The starting design was a 71-residue helical minibinder that lay with its first and third helices across several strands and adjoining loops of a flavoprotein oxidoreductase from Alphaproteobacteria. Every structure and every effect on binding described here came from computation, with no experiment behind it.

Target sequence: MMAAAVKVVTTSGPAGRAGLTVTAACSVCQDPPRLLVCVNGTASAHPFLLQNARLTLNILATDQQEIAMAFAGKVTQEKRFDIGEWTEDECGQPSLRGACAHFTCSVHETMQSGTHTIFICNVHVASGDKDKLPLIYFDRNMMPLAKVA

Starting binder sequence: SSGSDESLGEAMEVFFERAEIAKANGDRELFRRAVEEFKAVAGNDPSSLQIVEIVEASFERFMEAAEERRN

Co-folded model of the target and the binder:
């Protein structure tokens, strides 16, 4: 069973465009449907997420390791969107072409846990591609599910 | 308490990862352990404990729905 799917959180708005790789996201069954995303306050995308108050959660596919590494800090924030193909979703957020799934969200509220901010998000649109396998993260290593040897 | 803020934030990341895996597998024991391990780090931090309550409620509702479908 998967340990954790690799995700990229993306945002665009008054503060500009930003994104970061996360594994710490958690769906909740509520009305309305919600997600929780845990983001380190030192992350370069953090102030953008706070100010824009909206985000898309992109669930990466097995062939998107380079994008995951770029958004984890391999390249600077300004250059991250040069890697991968990005469109604009229903709410104007960057949406990763070829991802397994997309969740378009607005931030409902935030809570602080140590150095991290918990973004509590309302999900407005969810979409997926059932033909894609998710990129998996084990013990801080990324590997494709179908290619684990 | 100083310096513990970094360890609390990192523990929350781990908690979210484990909680999502436990939900995907329907694994009550993994979830219980994830909560226990997180609370050992979080102590009495009120915001962290509120997040745990939200995640616990969601996990329990998911498990109830899954059990109903099995029947």
């Amino acid at each position: 069973m998967m340990a954790a799917a690799v995700k990229v959180v993306t945002t665009s708005g008054p503060a500009g465009r930003a994104g970061l790789t996360v594994t710490a996201a958690c769906s909740v069954c509520q009305d309305p449907p919600r997600l929780l995303v845990c983001v380190n306050g030192t992350a370069s995308a953090h102030p953008f997420l706070l100010q824009n108050a909206r985000l898309t959660l992109n669930i990466l596919a097995t062939d998107q390791q380079e994008i995951a590494m770029a958004f984890a800090g391999k390249v600077t924030q300004e250059k991250r969107f040069d890697i991968g193909e990005w469109t604009e979703d229903e709410c104007g957020q960057p949406s990763l072409r070829g991802a397994c799934a997309h969740f378009t969200c607005s931030v409902h509220e935030t809570m602080q846990s140590g150095t991290h901010t918990i973004f509590i998000c309302n999900v407005h649109v969810a979409s997926g591609d059932k033909d894609k396998l998710p990129l998996i993260y084990f013990d801080r290593n990324m590997m494709p599910l179908a290619k684990v040897a | 308490s100083s310096g513990s803020d970094e360890s609390l934030g990192e523990a929350m990341e781990v908690f979210f990862e484990r909680a999502e895996i436990a939900k995907a597998n329907g694994d009550r024991e993994l979830f219980r352990r994830a909560v226990e391990e997180f609370k050992a780090v979080a102590g009495n931090d009120p915001s962290s404990l509120q997040i745990v309550e939200i995640v616990e409620a969601s996990f329990e509702r998911f498990m109830e729905a899954a059990e109903e479908r099995r029947n």

On helix 1, binder F16 rested on a largely nonpolar patch formed by target A24, A25, C26, L36, V37, C38 and I118, with binder M12 beside it. Binder E13 and E17 hydrogen-bonded to target H116 and T23 respectively, and binder E20 and K23 both bonded to target S27. The start of that helix leaned on the target's S113 to T115 stretch, while helix 3 reached from target M111 and S113 across to V28 and C29. Each trial edited the best design so far, the baseline.

In trial 1, with S58L in helix 3, predicted binding suffered. The serine had touched target V28 and hydrogen-bonded to the backbone of target C29, whereas leucine simply lay against C29. New contacts appeared elsewhere, including binder I54 with target L36, but apparently did not make up for replacing a small polar side chain.

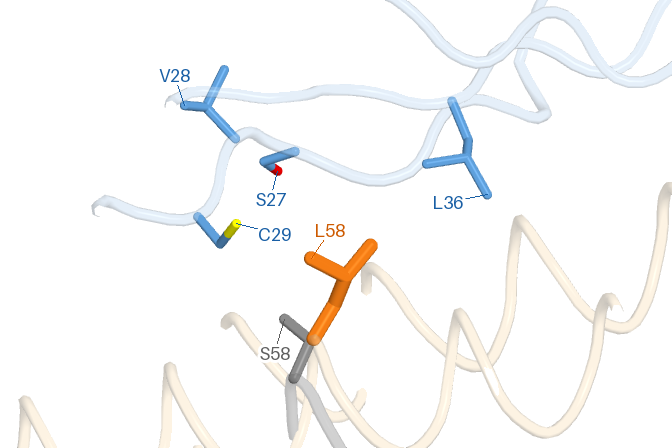
S58L beside target S27, V28, C29 and L36, with the old side chain gray, the new one orange and target residues blue. Each close-up shows one of several predicted models, with close polar atoms joined by dashes; the text counts only contacts that most of the models share.

Swapping in E20F on helix 1 in trial 2 gave a much weaker predicted binder. The glutamate had rested on target C26 and bonded to both the backbone and side chain of target S27. The variant could not be placed reliably, perhaps because a bulky ring with no hydrogen-bonding groups suited that polar spot poorly.

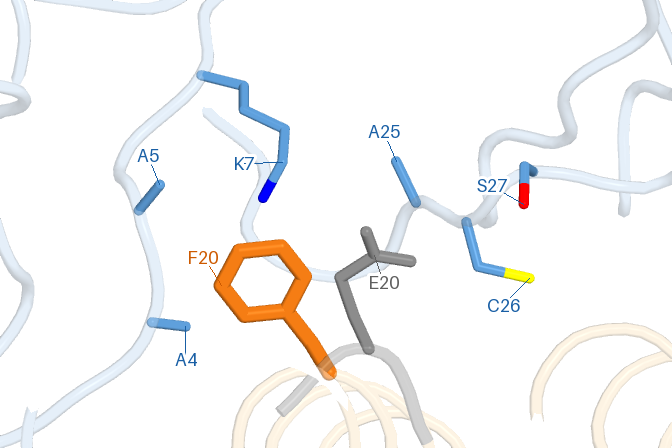
E20F with target A4, A5, K7, A25, C26 and S27.

Per the model, I21A+R61Q in trial 3 probably impaired recognition of the target severely. On helix 1, I21 had leaned on target A3, while alanine only grazed target M2. On helix 3, position 61 skimmed target C29 before and after. Lost nonpolar contact near the target's N-terminus was a plausible cause, though neither edit was tried alone.

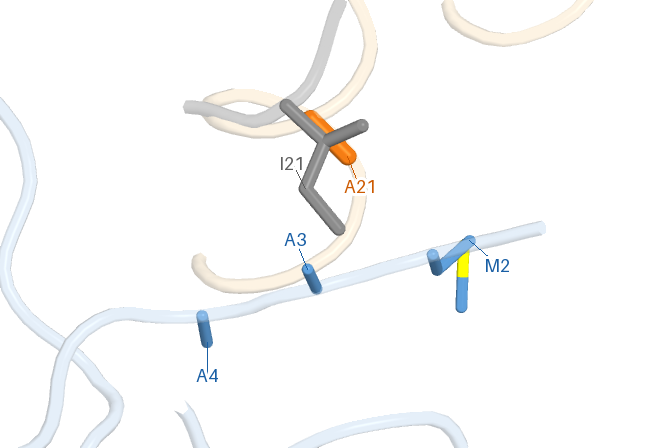
I21A next to target M2, A3 and A4.

The E20N variant of trial 4 was predicted to bind far worse. Asparagine can form hydrogen bonds, yet no dependable arrangement replaced the glutamate's contacts with target C26 and S27. Together with E20F, this suggested that polarity alone was insufficient and that glutamate's reach or charge mattered.

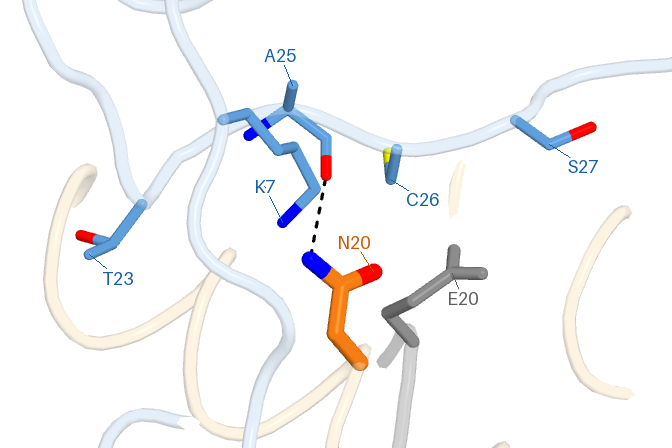
E20N among target K7, T23, A25, C26 and S27.

As for D5Y+I21D in trial 5, modelled binding suffered badly. Near the start of helix 1, D5 had touched target G114 and shared a backbone-to-backbone hydrogen bond with target T115. Tyrosine merely lay on T115, and binder E6 lost its contact there. Aspartate at 21 gave up target A3 and found no stable partner. Both designs that removed the hydrophobic bulk of I21 had thus fared poorly, although each carried another edit.

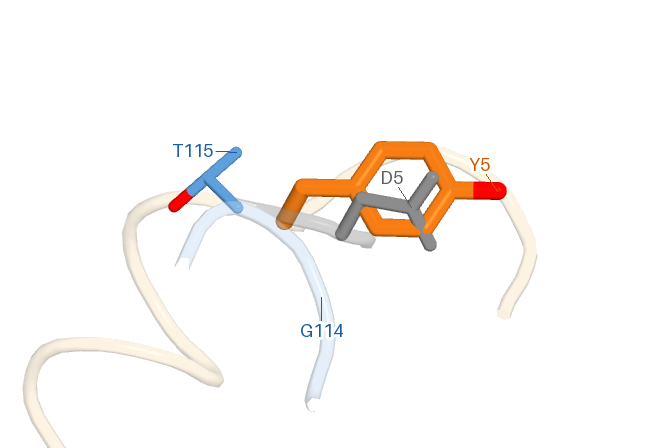
D5Y against target G114 and T115.

With F16Y+E20H swapped in for trial 6, the binder ended up far weaker in the prediction. The original pair had covered the nonpolar patch and bonded to target S27, and the variant had no trustworthy placement. Burying a tyrosine hydroxyl may have been costly, but other replacements of E20 had been very damaging by themselves.

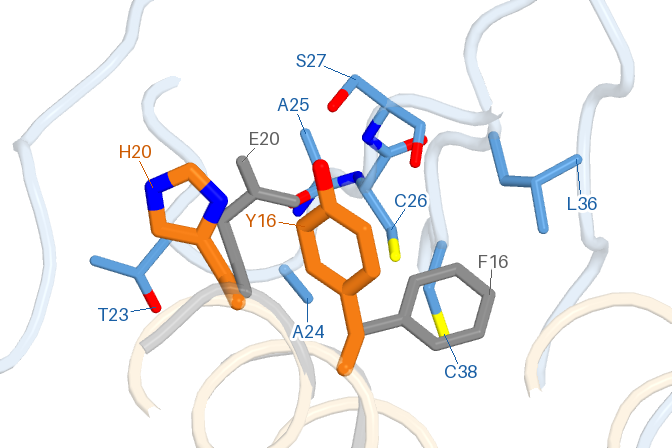
F16Y+E20H laid onto the earlier design's pose, near target T23 to S27, L36 and C38.

According to the model, S48R in trial 7 probably did great harm to recognition. This helix 3 serine had hydrogen-bonded to target S113, and with arginine the binder's position became uncertain. Two bonded serines sit close together, so there may have been no room for a long, charged side chain.

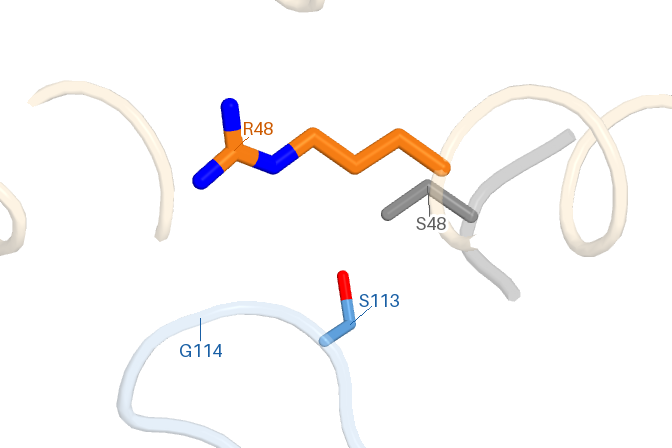
S48R facing target S113 and G114.

The E13R variant in trial 8 was expected to bind the target much worse. In the middle of helix 1, E13 had lain against target A24 and H116 and hydrogen-bonded to the histidine. Arginine yielded no convincing complex. It reverses the charge and replaces a hydrogen-bond acceptor with a donor, either of which could have spoiled that pairing.

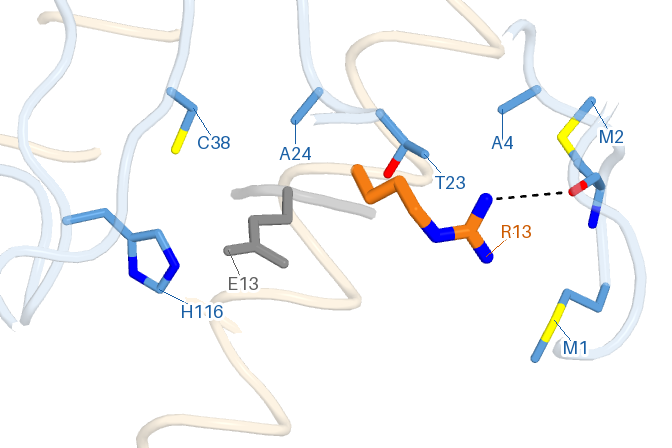
E13R with target M1, M2, A4, T23, A24, C38 and H116.

When it came to G9Y+F16W in trial 9, predicted binding fell sharply. Binder G9, on helix 1, had sat just within reach of target C38 and the S113 to H116 stretch, while F16 already covered the nonpolar patch. The variant found no clear docking position. Crowding seemed likely, but I could not assign it to one enlargement or the other.

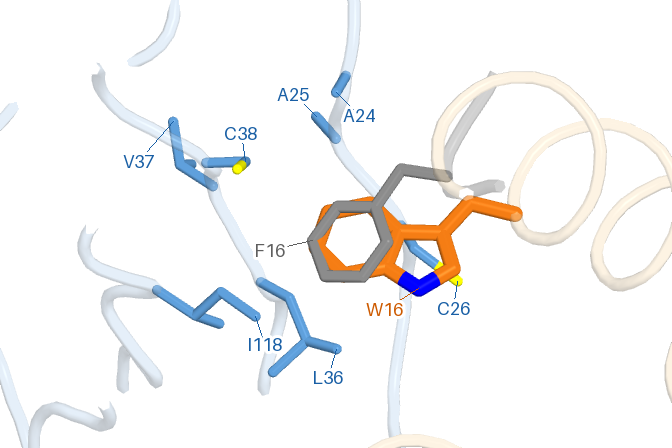
F16W over target A24 to C26, L36 to C38 and I118.

Putting in E13K for trial 10 left a much weaker binder, as modelled. No reliable contacts replaced those of the glutamate with target A24 and H116. Lysine and arginine had behaved alike, which strengthened the inference that this site preferred an acidic side chain to a basic one.

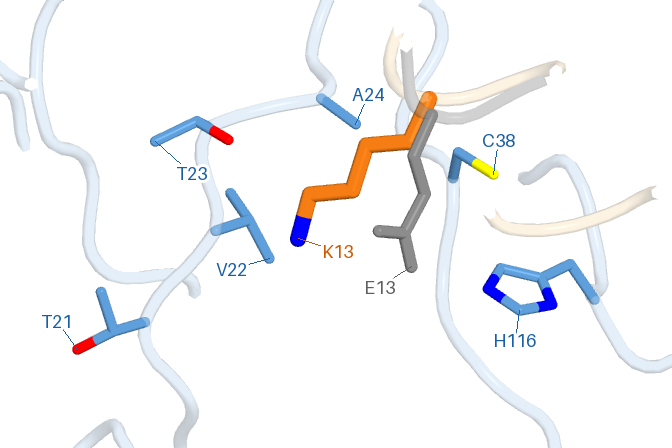
E13K laid onto the earlier design's pose, beside target T21 to A24, C38 and H116.

By the model's account, F38K in trial 11 probably impaired recognition greatly. Binder F38, in helix 2, had only brushed target S113, so direct contacts did not explain why the variant lacked a settled placement. The ring may have helped hold the binder's own helices together, a job for which lysine is poorly suited.

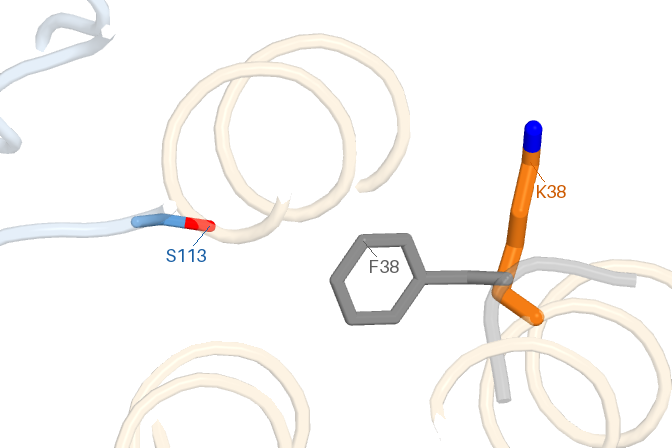
F38K laid onto the earlier design's pose, with target S113.

The G9T+F16I variant of trial 12 was computed to bind far worse. Threonine gained a hydrogen bond to target T115 and contact with target H116, but binder D5 and E6 lost their hold on T115. Isoleucine kept target A24, A25, C26 and L36 while falling short of V37, C38 and I118. Helix 3 picked up hydrogen bonds to the target backbone, evidently too little compensation. Either a disturbed loop contact or thinner coverage of the patch could have been responsible.

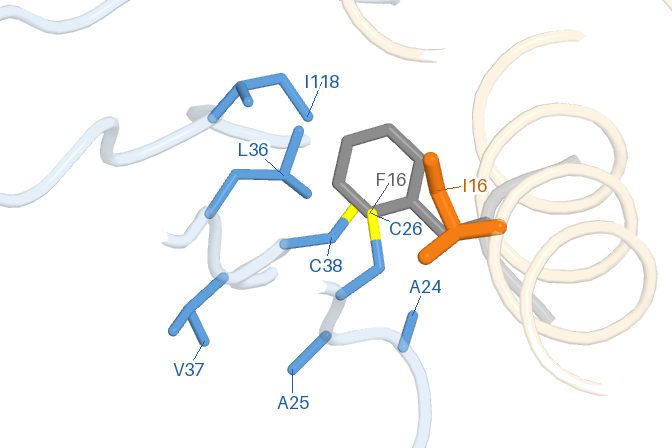
F16I above target A24 to C26, L36 to C38 and I118.

In the case of E17D+I21V, trial 13, modelled binding suffered heavily. These helix 1 residues had reached target T23 and A3 respectively, and the variant could not be docked with any certainty. Each edit preserved the chemistry while removing one carbon, which suggested that length mattered at one or both positions.

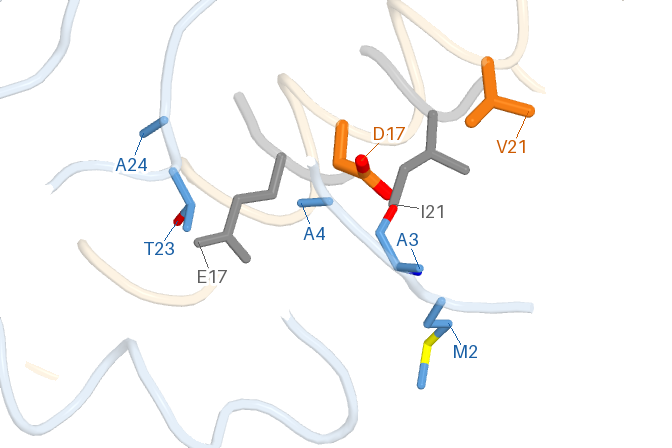
E17D+I21V near target M2, A3, A4, T23 and A24.

Swapping in L8G for trial 14 made the binder much weaker by prediction. The leucine had rested against target S113 and G114, and without it no well-defined complex emerged. Glycine offers no side chain for packing and may also have loosened the start of helix 1.

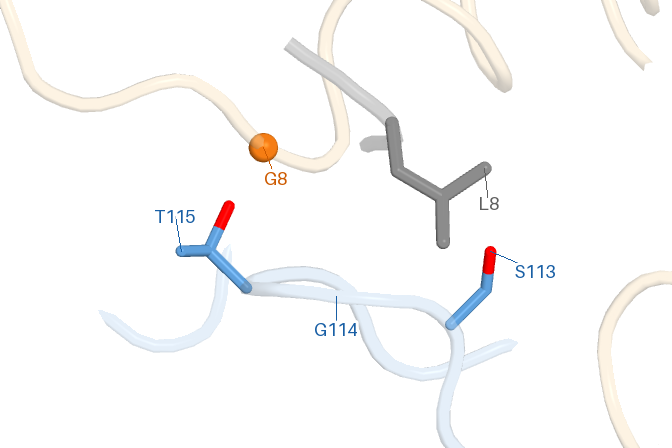
L8G alongside target S113, G114 and T115.

Per the model, S47N in trial 15 probably enhanced recognition of the target. The helix 3 serine had scarcely reached target M111 and Q112, whereas asparagine settled against M111 and hydrogen-bonded to the backbone of Q112. Its longer amide side chain seemed to bridge the gap to that strand. The S47N design became the baseline.

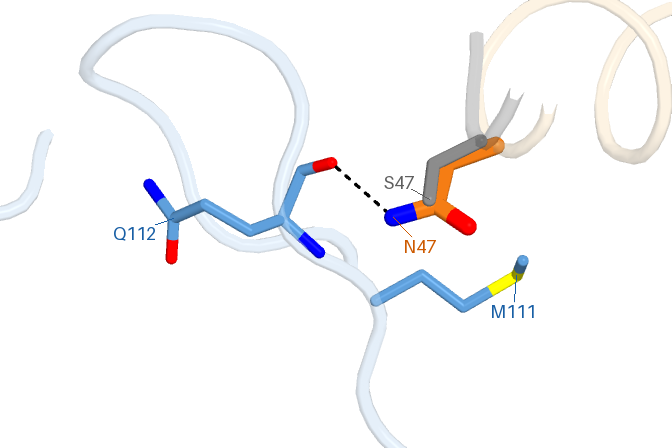
S47N beside target M111 and Q112.

The K23R variant of that new baseline, in trial 16, was predicted to bind worse. Late in helix 1, the lysine had bonded to the backbone and side chain of target S27, but arginine held no lasting contact. Binder E20 gained contacts with target A4 and A5 and a salt bridge to target K7, while losing target C26 and the S27 backbone. That was apparently a poor exchange, and K23 stayed.

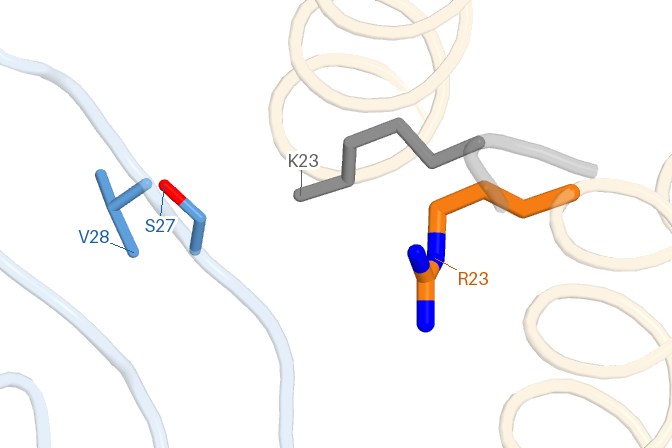
K23R next to target S27 and V28.

With S7A+F16M in trial 17, predicted binding improved. Position 7 had no steady contact with the target in either form, though alanine may have stabilized helix 1. Methionine kept target A24, C26, L36, V37 and C38 but not A25 or I118, and binder E20 lost its bond to the target S27 backbone. The contacts therefore did not explain the gain. A flexible, unbranched side chain may have fitted the patch more comfortably, but neither edit was isolated, and both were carried forward.

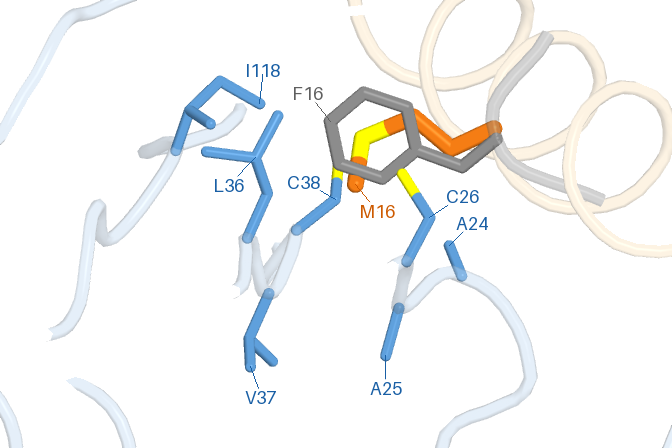
F16M with target A24 to C26, L36 to C38 and I118.

The best design overall was S7A+F16M+S47N, which had a confidently modelled interface and was predicted to bind far better than the starting design.

Final binder sequence: SSGSDEALGEAMEVFMERAEIAKANGDRELFRRAVEEFKAVAGNDPNSLQIVEIVEASFERFMEAAEERRN

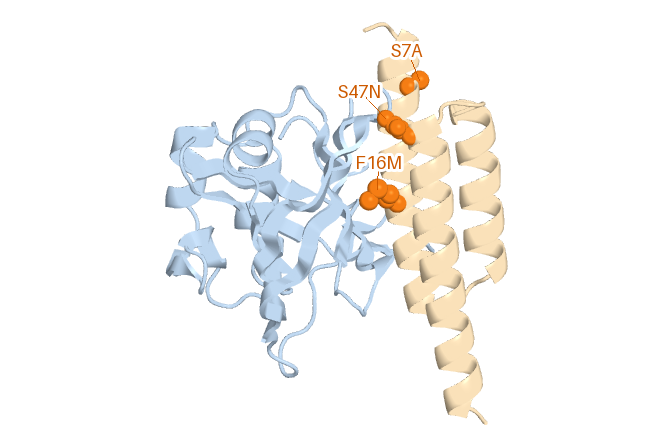
The whole final complex, with the target pale blue, the binder pale orange and the side chains that differ from the start as orange spheres.

Against this target, the predictions favored a nonpolar center on helix 1, with binder M12 and M16 over the strands around target C38, flanked by binder L8 on target S113 and G114 and binder I21 at the target's N-terminus. They favored glutamates at binder 13, 17 and 20. In the final complex, E13 bonded to target H116 and formed a salt bridge with target K147, E17 bonded to target T23, and E20 lay on target C26 without its original hydrogen bonds. Lysine at binder 23 reached the target S27 backbone. On helix 3, compact polar residues at 47, 48 and 58 supplied hydrogen bonds around the nonpolar contacts of I51 and I54.

The predictions disfavored positive charge at binder 13, 38 or 48, arginine at 23, glycine at 8, leucine at 58 and every replacement tried at 20. On the less certain evidence of paired edits, they also argued against enlarging G9, shortening E17 or I21, or putting a bigger aromatic or a beta-branched side chain at 16.